Side-chain changes in an antibody Fv modelled against a cyanobacterial GNAT family N-acetyltransferase

A surface that mixes acidic, basic and hydrophobic groups poses a problem of matching: a binder must cover the nonpolar patches without stranding a charge or burying an unpaired backbone group. The site considered here, on a GNAT family N-acetyltransferase from Cyanobacteriota, was such a surface. All structures and binding outcomes below were computer predictions, and none was measured.

Target sequence: MNNVIIKIVDFPEDFAAIKAIRITVFQEEQGVDPALEFDGKDEISQHLIAYLNQQAVGTARIRYLDNKTAKLERLAVLSTARGKGIGQQIMEKALEIIACKNIQEVVIHSQEYIKDLYEKLGFVQEGEIFIEADISHVRMKKKL

Starting Fv: VH: QITLKESGPTLVKPTQTLTLTCTFSGFGLTHQGRAVSWIRQPPGKALEWLASIWSKDKKVYNPSLKSRLTVTKDTSKNQVVLTMTNMDPVDTATYYCARLQKNLLLYWGQGTLVTVSS VL: DIQMTQSPSSLSTSVGDRVTITCRASQDLVDELAWYQQKPGKAPKLLIYDADSLFSGVASRFSGSGSGTDFTFTISSLQPEDVATYFCQQAIDSRLTFGQGTKLEIK

Predicted structure:
């Protein structure tokens, strides 16, 4: 049976598991420079961690830019857990948490091919399509 | 240690084509998020981005110069090549290559001054 | 094209002083703004990215702040080796654009 549990954690709770997921997805798979990936903002950010059958398999980071705007970033799901809706569940939980904090808008960068998922979550495209990591991207925003 | 170095002619006549090579070490263009960019700086003036090329051969050019620019890569040699046609004295500048990731220029070469004059 | 405007264009101040440079963007960058240092005769060097994150090896006297369209770069206590031109750069669009630069000198 697939049991998915999504936790909200504050730094440093569960961060060793969060870090391991991010290293695997961003640094090993995508080649992101460690100096960009660990930017000194984790200790002031809110984090989500997803467990599948008690294994840590996914994470995201919520960063509050000011009293009105939150950025949802560092969304990562291990390849062994992809295709099970876990990324969507993390995003839904993150939006729920942000809504409780009187934030007016949430911003993300979305790969263009998954844009429809974020549109179903109420995100709207902002600006033009751009290229990052050889893949077309759009910036998206959701008003709360 | 990540290094980049620009090489090519330092003097070009008007109308000629400039070809510059960026040779880098300490990283490769093997991961999808990595790129090399070309930037120039006329003496005493602001930086101007010219072009970027990603590991999967995606290319972006400065729209005002796009018709004059071509960027290519040789992944096995860790090289990126910039070609700029129809050089003019206003193109006199120091030309840099830099490693690009997430639209940030993380590591830069020392630059090479290219003078365009008759 | 995202236009980047820096202020001031030049600045002369004393060792130990606090230095502030501002950068304004023509579009909302969220926090995707970088600051570079270029010492005379040298290539630029990344100091700050995402508005306020220090790049590896950058001294803690350098800092950044801001979001949206208005950003600030600060040197808390100016050192002699900080003589340079400082540039902001938007990092939200792959068609990179830079501020015109701020030349910093010591009196």

Binder residues carry the prefix HC (heavy chain) or LC (light chain), and numbered residues without one belong to the target. Numbering is sequential along each chain. Each step was made on, and compared with, the best design so far.

In this binder, changing LC Ser56 to Leu was predicted to leave binding about the same. Both side chains only grazed target Ala35 from CDR-L2, so the added hydrophobic bulk apparently found little to cover. Serine was retained.

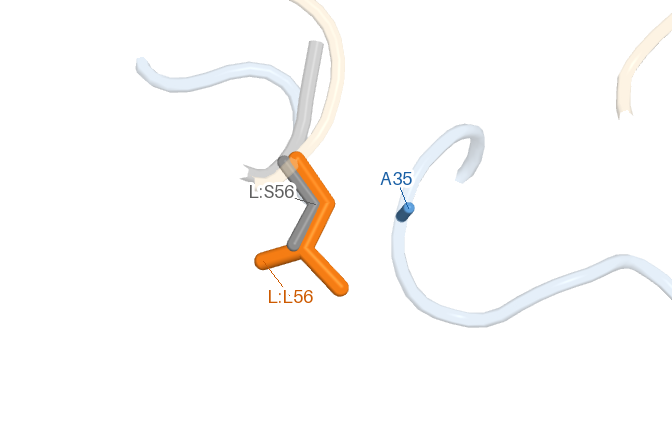
LC Ser56 to Leu beside target Ala35, with the old side chain in gray, the new one in orange and the target residue in blue. These views use one predicted model apiece and draw its polar contacts as dashes; the text follows the consensus of the predictions, so the two can differ.

The HC Gln101 to Ile variant showed poorer predicted binding and was dropped. In CDR-H3, the glutamine had hydrogen-bonded to the backbone of target Gly31 and Asp33 while resting against Val32 and Leu36. The variant could not be placed reliably, but an isoleucine side chain cannot form such bonds, which probably accounted for the decline.

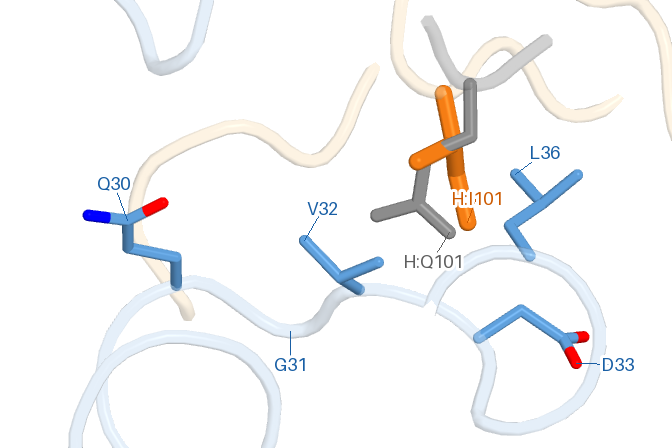
HC Gln101 to Ile, with target Gly31, Val32, Asp33 and Leu36.

The HC Trp54 to Pro mutant was expected to bind about as well as the best design so far. The CDR-H2 tryptophan had lain against target Ala133, whereas proline made no lasting contact, suggesting that this packing contributed little. The change was not kept.

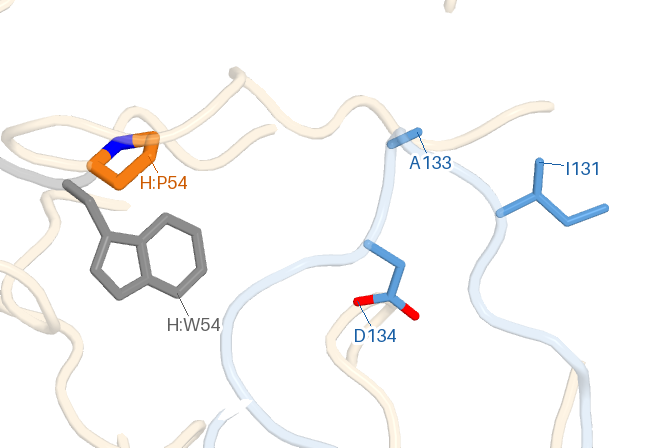
HC Trp54 to Pro, with target Ile131, Ala133 and Asp134.

Predicted affinity for the HC Leu106 to Arg variant went down sharply. The CDR-H3 leucine had packed against target Asp33 and Leu36. Arginine might seem a partner for the aspartate, but no dependable structure emerged, and its long, charged side chain probably fitted poorly beside Leu36. Leucine stayed.

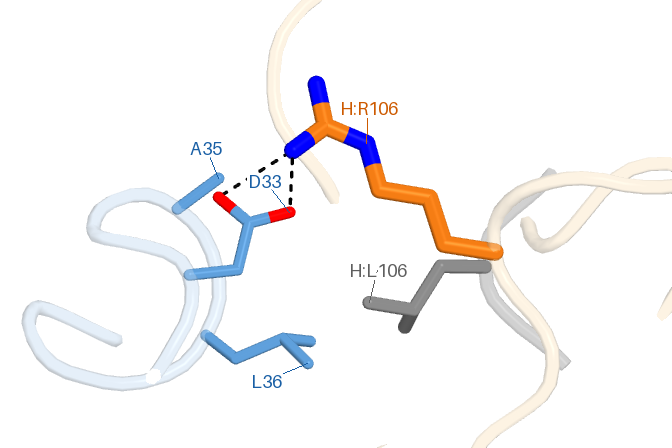
HC Leu106 to Arg, with target Asp33, Ala35 and Leu36.

Changing LC Asp28 to Gly together with LC Asp31 to Ser was predicted to reduce binding. In CDR-L1, LC Asp28 had hydrogen-bonded through its backbone to target Arg139, and LC Asp31 had formed salt bridges with Lys41, Arg63 and Lys71. Removing a carboxylate from that basic cluster was a plausible cause, but the new geometry was uncertain and neither change was tested alone. Both were discarded.

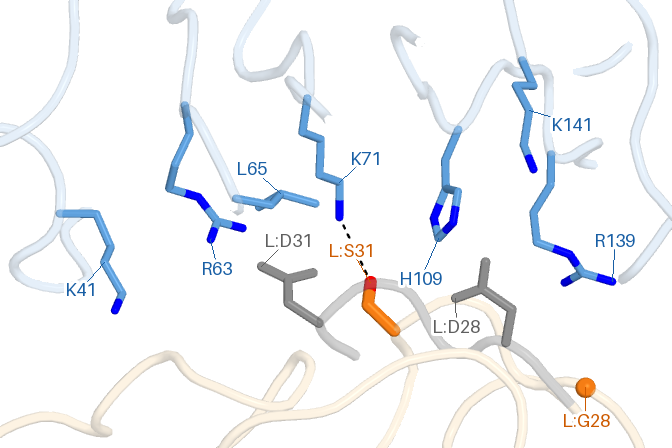
LC Asp28 to Gly and LC Asp31 to Ser, with target Lys41, Arg63, Lys71 and Arg139.

The LC Tyr49 to Met variant showed essentially unchanged predicted binding. At this framework position, methionine preserved the packing against target Leu36 and Asp39 but gave up a hydrogen bond to the Ala35 backbone. Elsewhere, HC Leu104 left Leu36, LC Arg95 lost its salt bridge to Glu128, and the LC Ile92 backbone gained a hydrogen bond to Arg139. Nonpolar bulk seemed sufficient here, although tyrosine was retained.

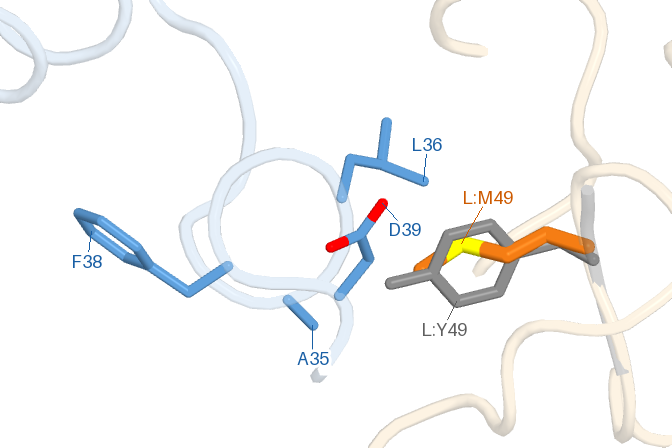
LC Tyr49 to Met, with target Ala35, Leu36, Phe38 and Asp39.

The HC Ser55 to Asn mutant was expected to bind much as the best design so far did. Each of these small polar residues in CDR-H2 only brushed target Asp134, so there was apparently little to gain or lose. The change was set aside.

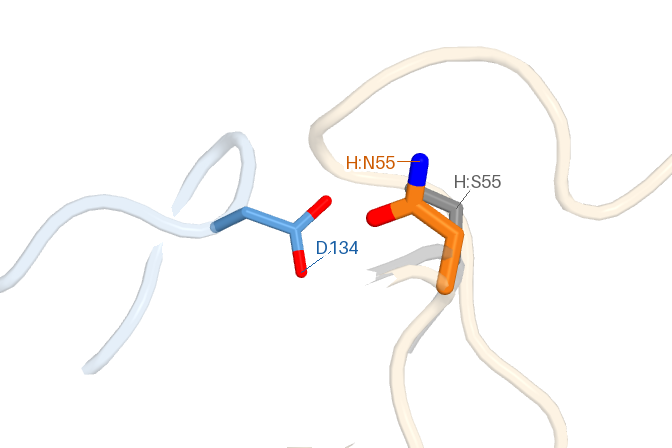
HC Ser55 to Asn, with target Asp134.

Predicted affinity for the variant combining HC Gln32 to Val and HC Gly33 to Tyr stayed about the same. The original CDR-H1 residues had scarcely reached the target. Valine now met Ala133, while tyrosine lay against Gln30, Ala133 and Ile135 and hydrogen-bonded to Gln111. The contacts did not explain why this fuller interface brought no benefit, and the starting design remained in place.

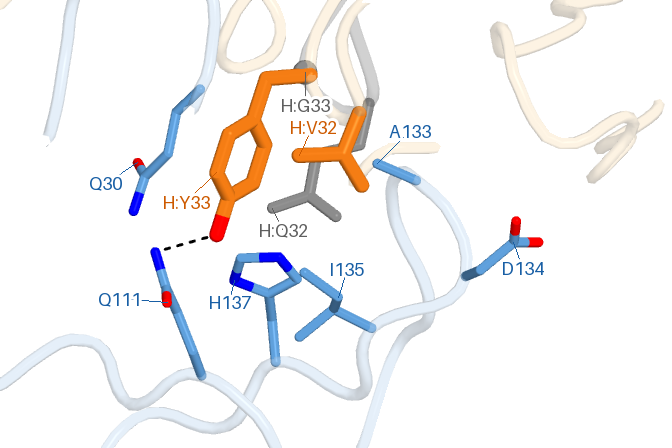
HC Gln32 to Val and HC Gly33 to Tyr, with target Gln30, Gln111, Ala133 and Ile135.

In this binder, HC Arg34 to Leu did not appreciably alter computed binding. The arginine's hydrogen bond to the backbone of target Gly31 disappeared, leucine found no stable partner, and the salt bridge from LC Arg95 to Glu128 again lapsed. Neither interaction appeared essential. The change was not carried forward.

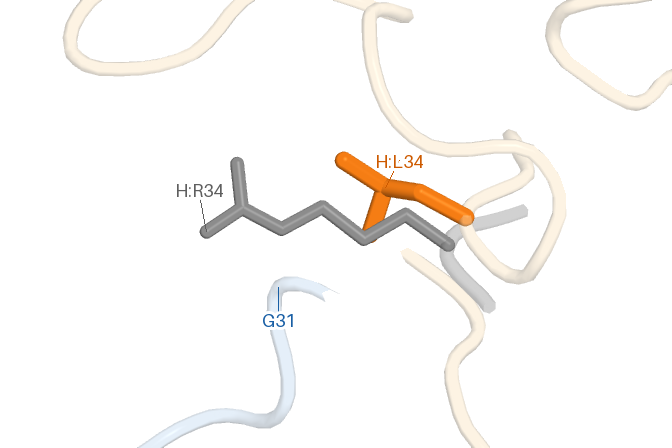
HC Arg34 to Leu, with target Gly31.

The LC Asp93 to Tyr variant showed better predicted binding and became the best design so far. The CDR-L3 aspartate had made no persistent contact, whereas tyrosine spread across target Gly127, Glu128 and Phe130. The gain plausibly came from covering this loop with a ring while removing a negative charge near Glu128. The heavy chain also adjusted: the backbones of HC Gly33 and HC Ser55 hydrogen-bonded to Asp134, HC Trp54 met Ile131, and HC Arg34 lost its bond to Gly31.

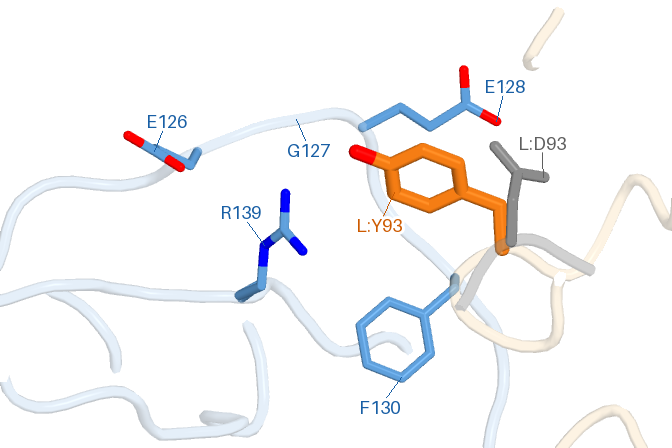
LC Asp93 to Tyr, with target Gly127, Glu128 and Phe130.

The HC Gln32 to Pro mutant was expected to bind more avidly than the best design so far, and was adopted. Where glutamine had made only glancing contact, proline nestled against target Glu29, Gln30, Ala133 and Asp134, with a main-chain hydrogen bond to Asp134. HC Gly33 traded its bond to Asp134 for one to the Gln30 backbone, and HC Arg34 regained Gly31. Proline restricts backbone rotation and may have held CDR-H1 in a suitable shape. Valine had brought no gain here, though in a different sequence context.

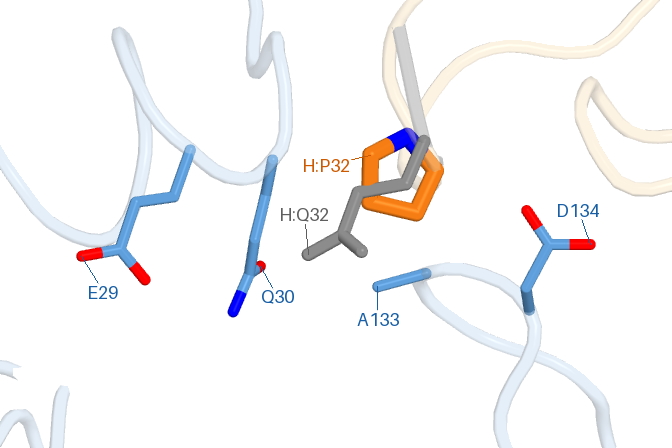
HC Gln32 to Pro, with target Glu29, Gln30, Ala133 and Asp134.

Predicted affinity for the variant combining LC Tyr93 to Val and LC Arg95 to Ala went down. Valine lost the ring's contact with target Gly127 and Glu128 and only skimmed Phe130, alanine could not keep the salt bridge to Glu128, and LC Val30 parted from Arg139. Because that bridge had lapsed earlier without evident cost, the missing ring was a reasonable suspect, but this step did not separate the changes. Neither was kept.

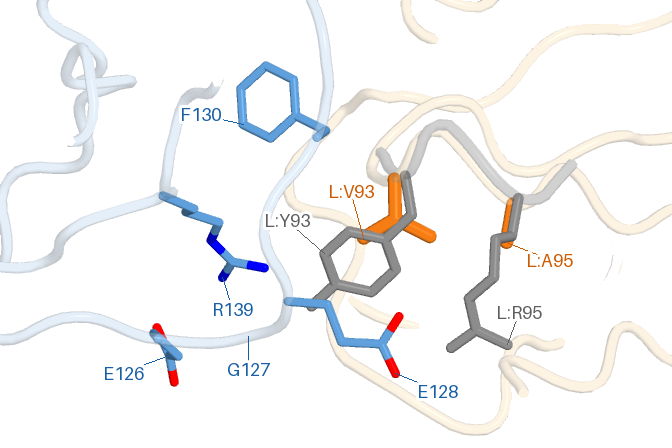
LC Tyr93 to Val and LC Arg95 to Ala, with target Gly127, Glu128, Phe130 and Arg139.

In this binder, LC Glu32 to Lys was predicted to reduce binding greatly. The glutamate had formed a salt bridge with target Lys71 and a hydrogen bond with His109. Lysine paired instead with Glu132, the Fv shifted on the target, and HC Pro32 lost its packing against Gln30 and Ala133 and its bond to Asp134. Repulsion from Lys71 probably encouraged the move, for which new salt bridges did not compensate. Glutamate was retained.

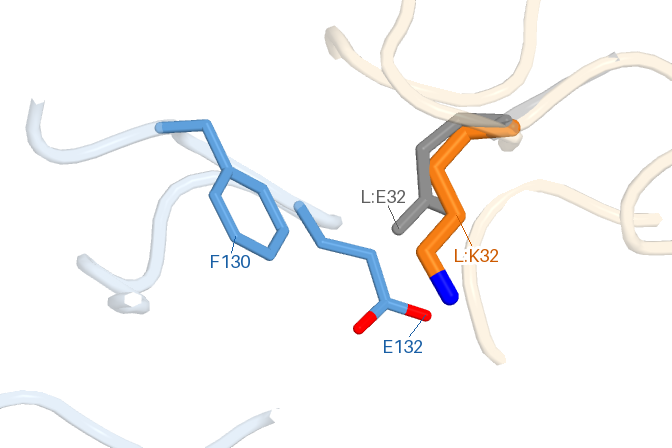
LC Glu32 to Lys, with the previous binder superimposed on the variant's pose and target Phe130 and Glu132 shown.

The variant combining HC Gly33 to Ala and HC Arg34 to Asp showed better predicted binding, and both changes were carried forward. Alanine kept the main-chain bond to target Gln30 and added packing against Val32 and Ala133. Aspartate hardly reached Gly31, to which arginine had bonded, and some other contacts lapsed, including that of HC Gln101 with Leu36. A methyl group tucked against nonpolar neighbours could explain the gain, but the charge reversal might also have contributed.

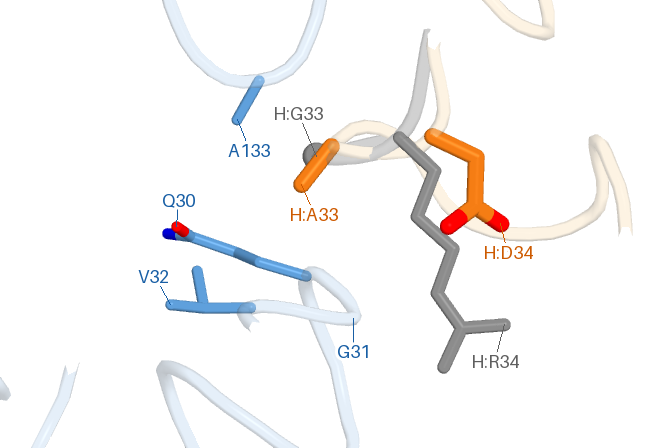
HC Gly33 to Ala and HC Arg34 to Asp, with target Gln30, Gly31, Val32 and Ala133.

The LC Ile92 to Val mutant was expected to bind roughly as the best design so far did. Isoleucine had leaned on target Arg139, whereas the shorter valine only grazed it and Phe130, and LC Tyr93 lost its packing against Phe130. These contacts seemed to matter little, and isoleucine stayed.

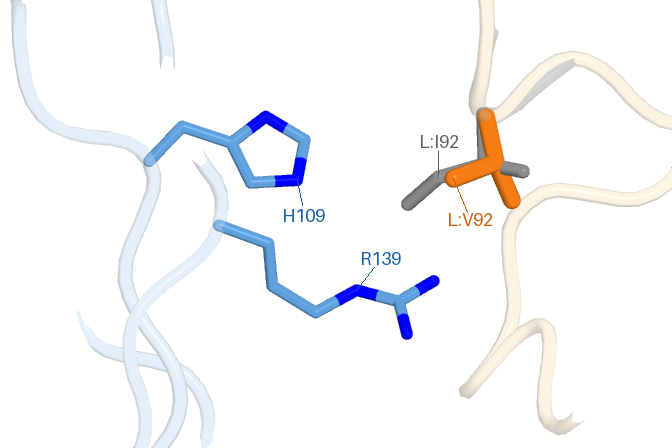
LC Ile92 to Val, with target His109 and Arg139.

The best design overall carried HC Gln32 to Pro, HC Gly33 to Ala, HC Arg34 to Asp and LC Asp93 to Tyr. Its interface was modelled with confidence, and it was predicted to bind far better than the starting design.

Final Fv: VH: QITLKESGPTLVKPTQTLTLTCTFSGFGLTHPADAVSWIRQPPGKALEWLASIWSKDKKVYNPSLKSRLTVTKDTSKNQVVLTMTNMDPVDTATYYCARLQKNLLLYWGQGTLVTVSS VL: DIQMTQSPSSLSTSVGDRVTITCRASQDLVDELAWYQQKPGKAPKLLIYDADSLFSGVASRFSGSGSGTDFTFTISSLQPEDVATYFCQQAIYSRLTFGQGTKLEIK

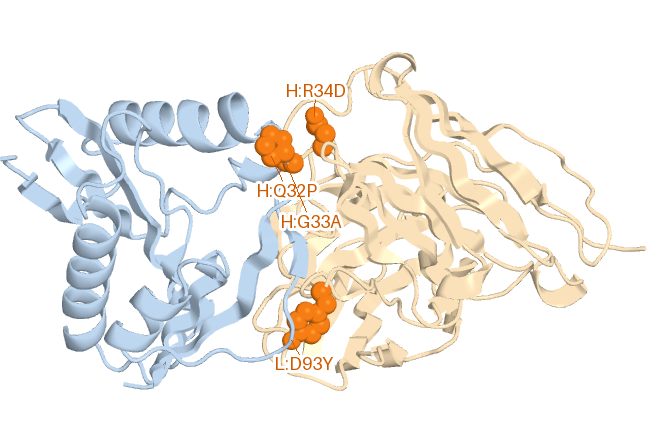
The final complex, with the target in pale blue, the binder in pale orange and side chains that differ from the start as orange spheres.

Taken together, the predictions favored a binder that met target Gly31 to Leu36 with a hydrogen-bonding amide at HC 101 and a hydrophobic side chain at HC 106. They favored acidic residues at LC 32 and probably LC 31, facing the basic patch around Lys71, and an aromatic ring at LC 93 over Gly127 and Glu128. In CDR-H1 they preferred proline at HC 32, followed by alanine and aspartate as a pair, near Gln30 and Ala133. HC 54, HC 55, LC 49, LC 56 and LC 92 tolerated the replacements tried without benefiting. The predictions weighed most heavily against positive charge at HC 106 or LC 32, and also against removing the amide at HC 101, stripping the aspartates from CDR-L1, or trimming LC 93 and LC 95 together.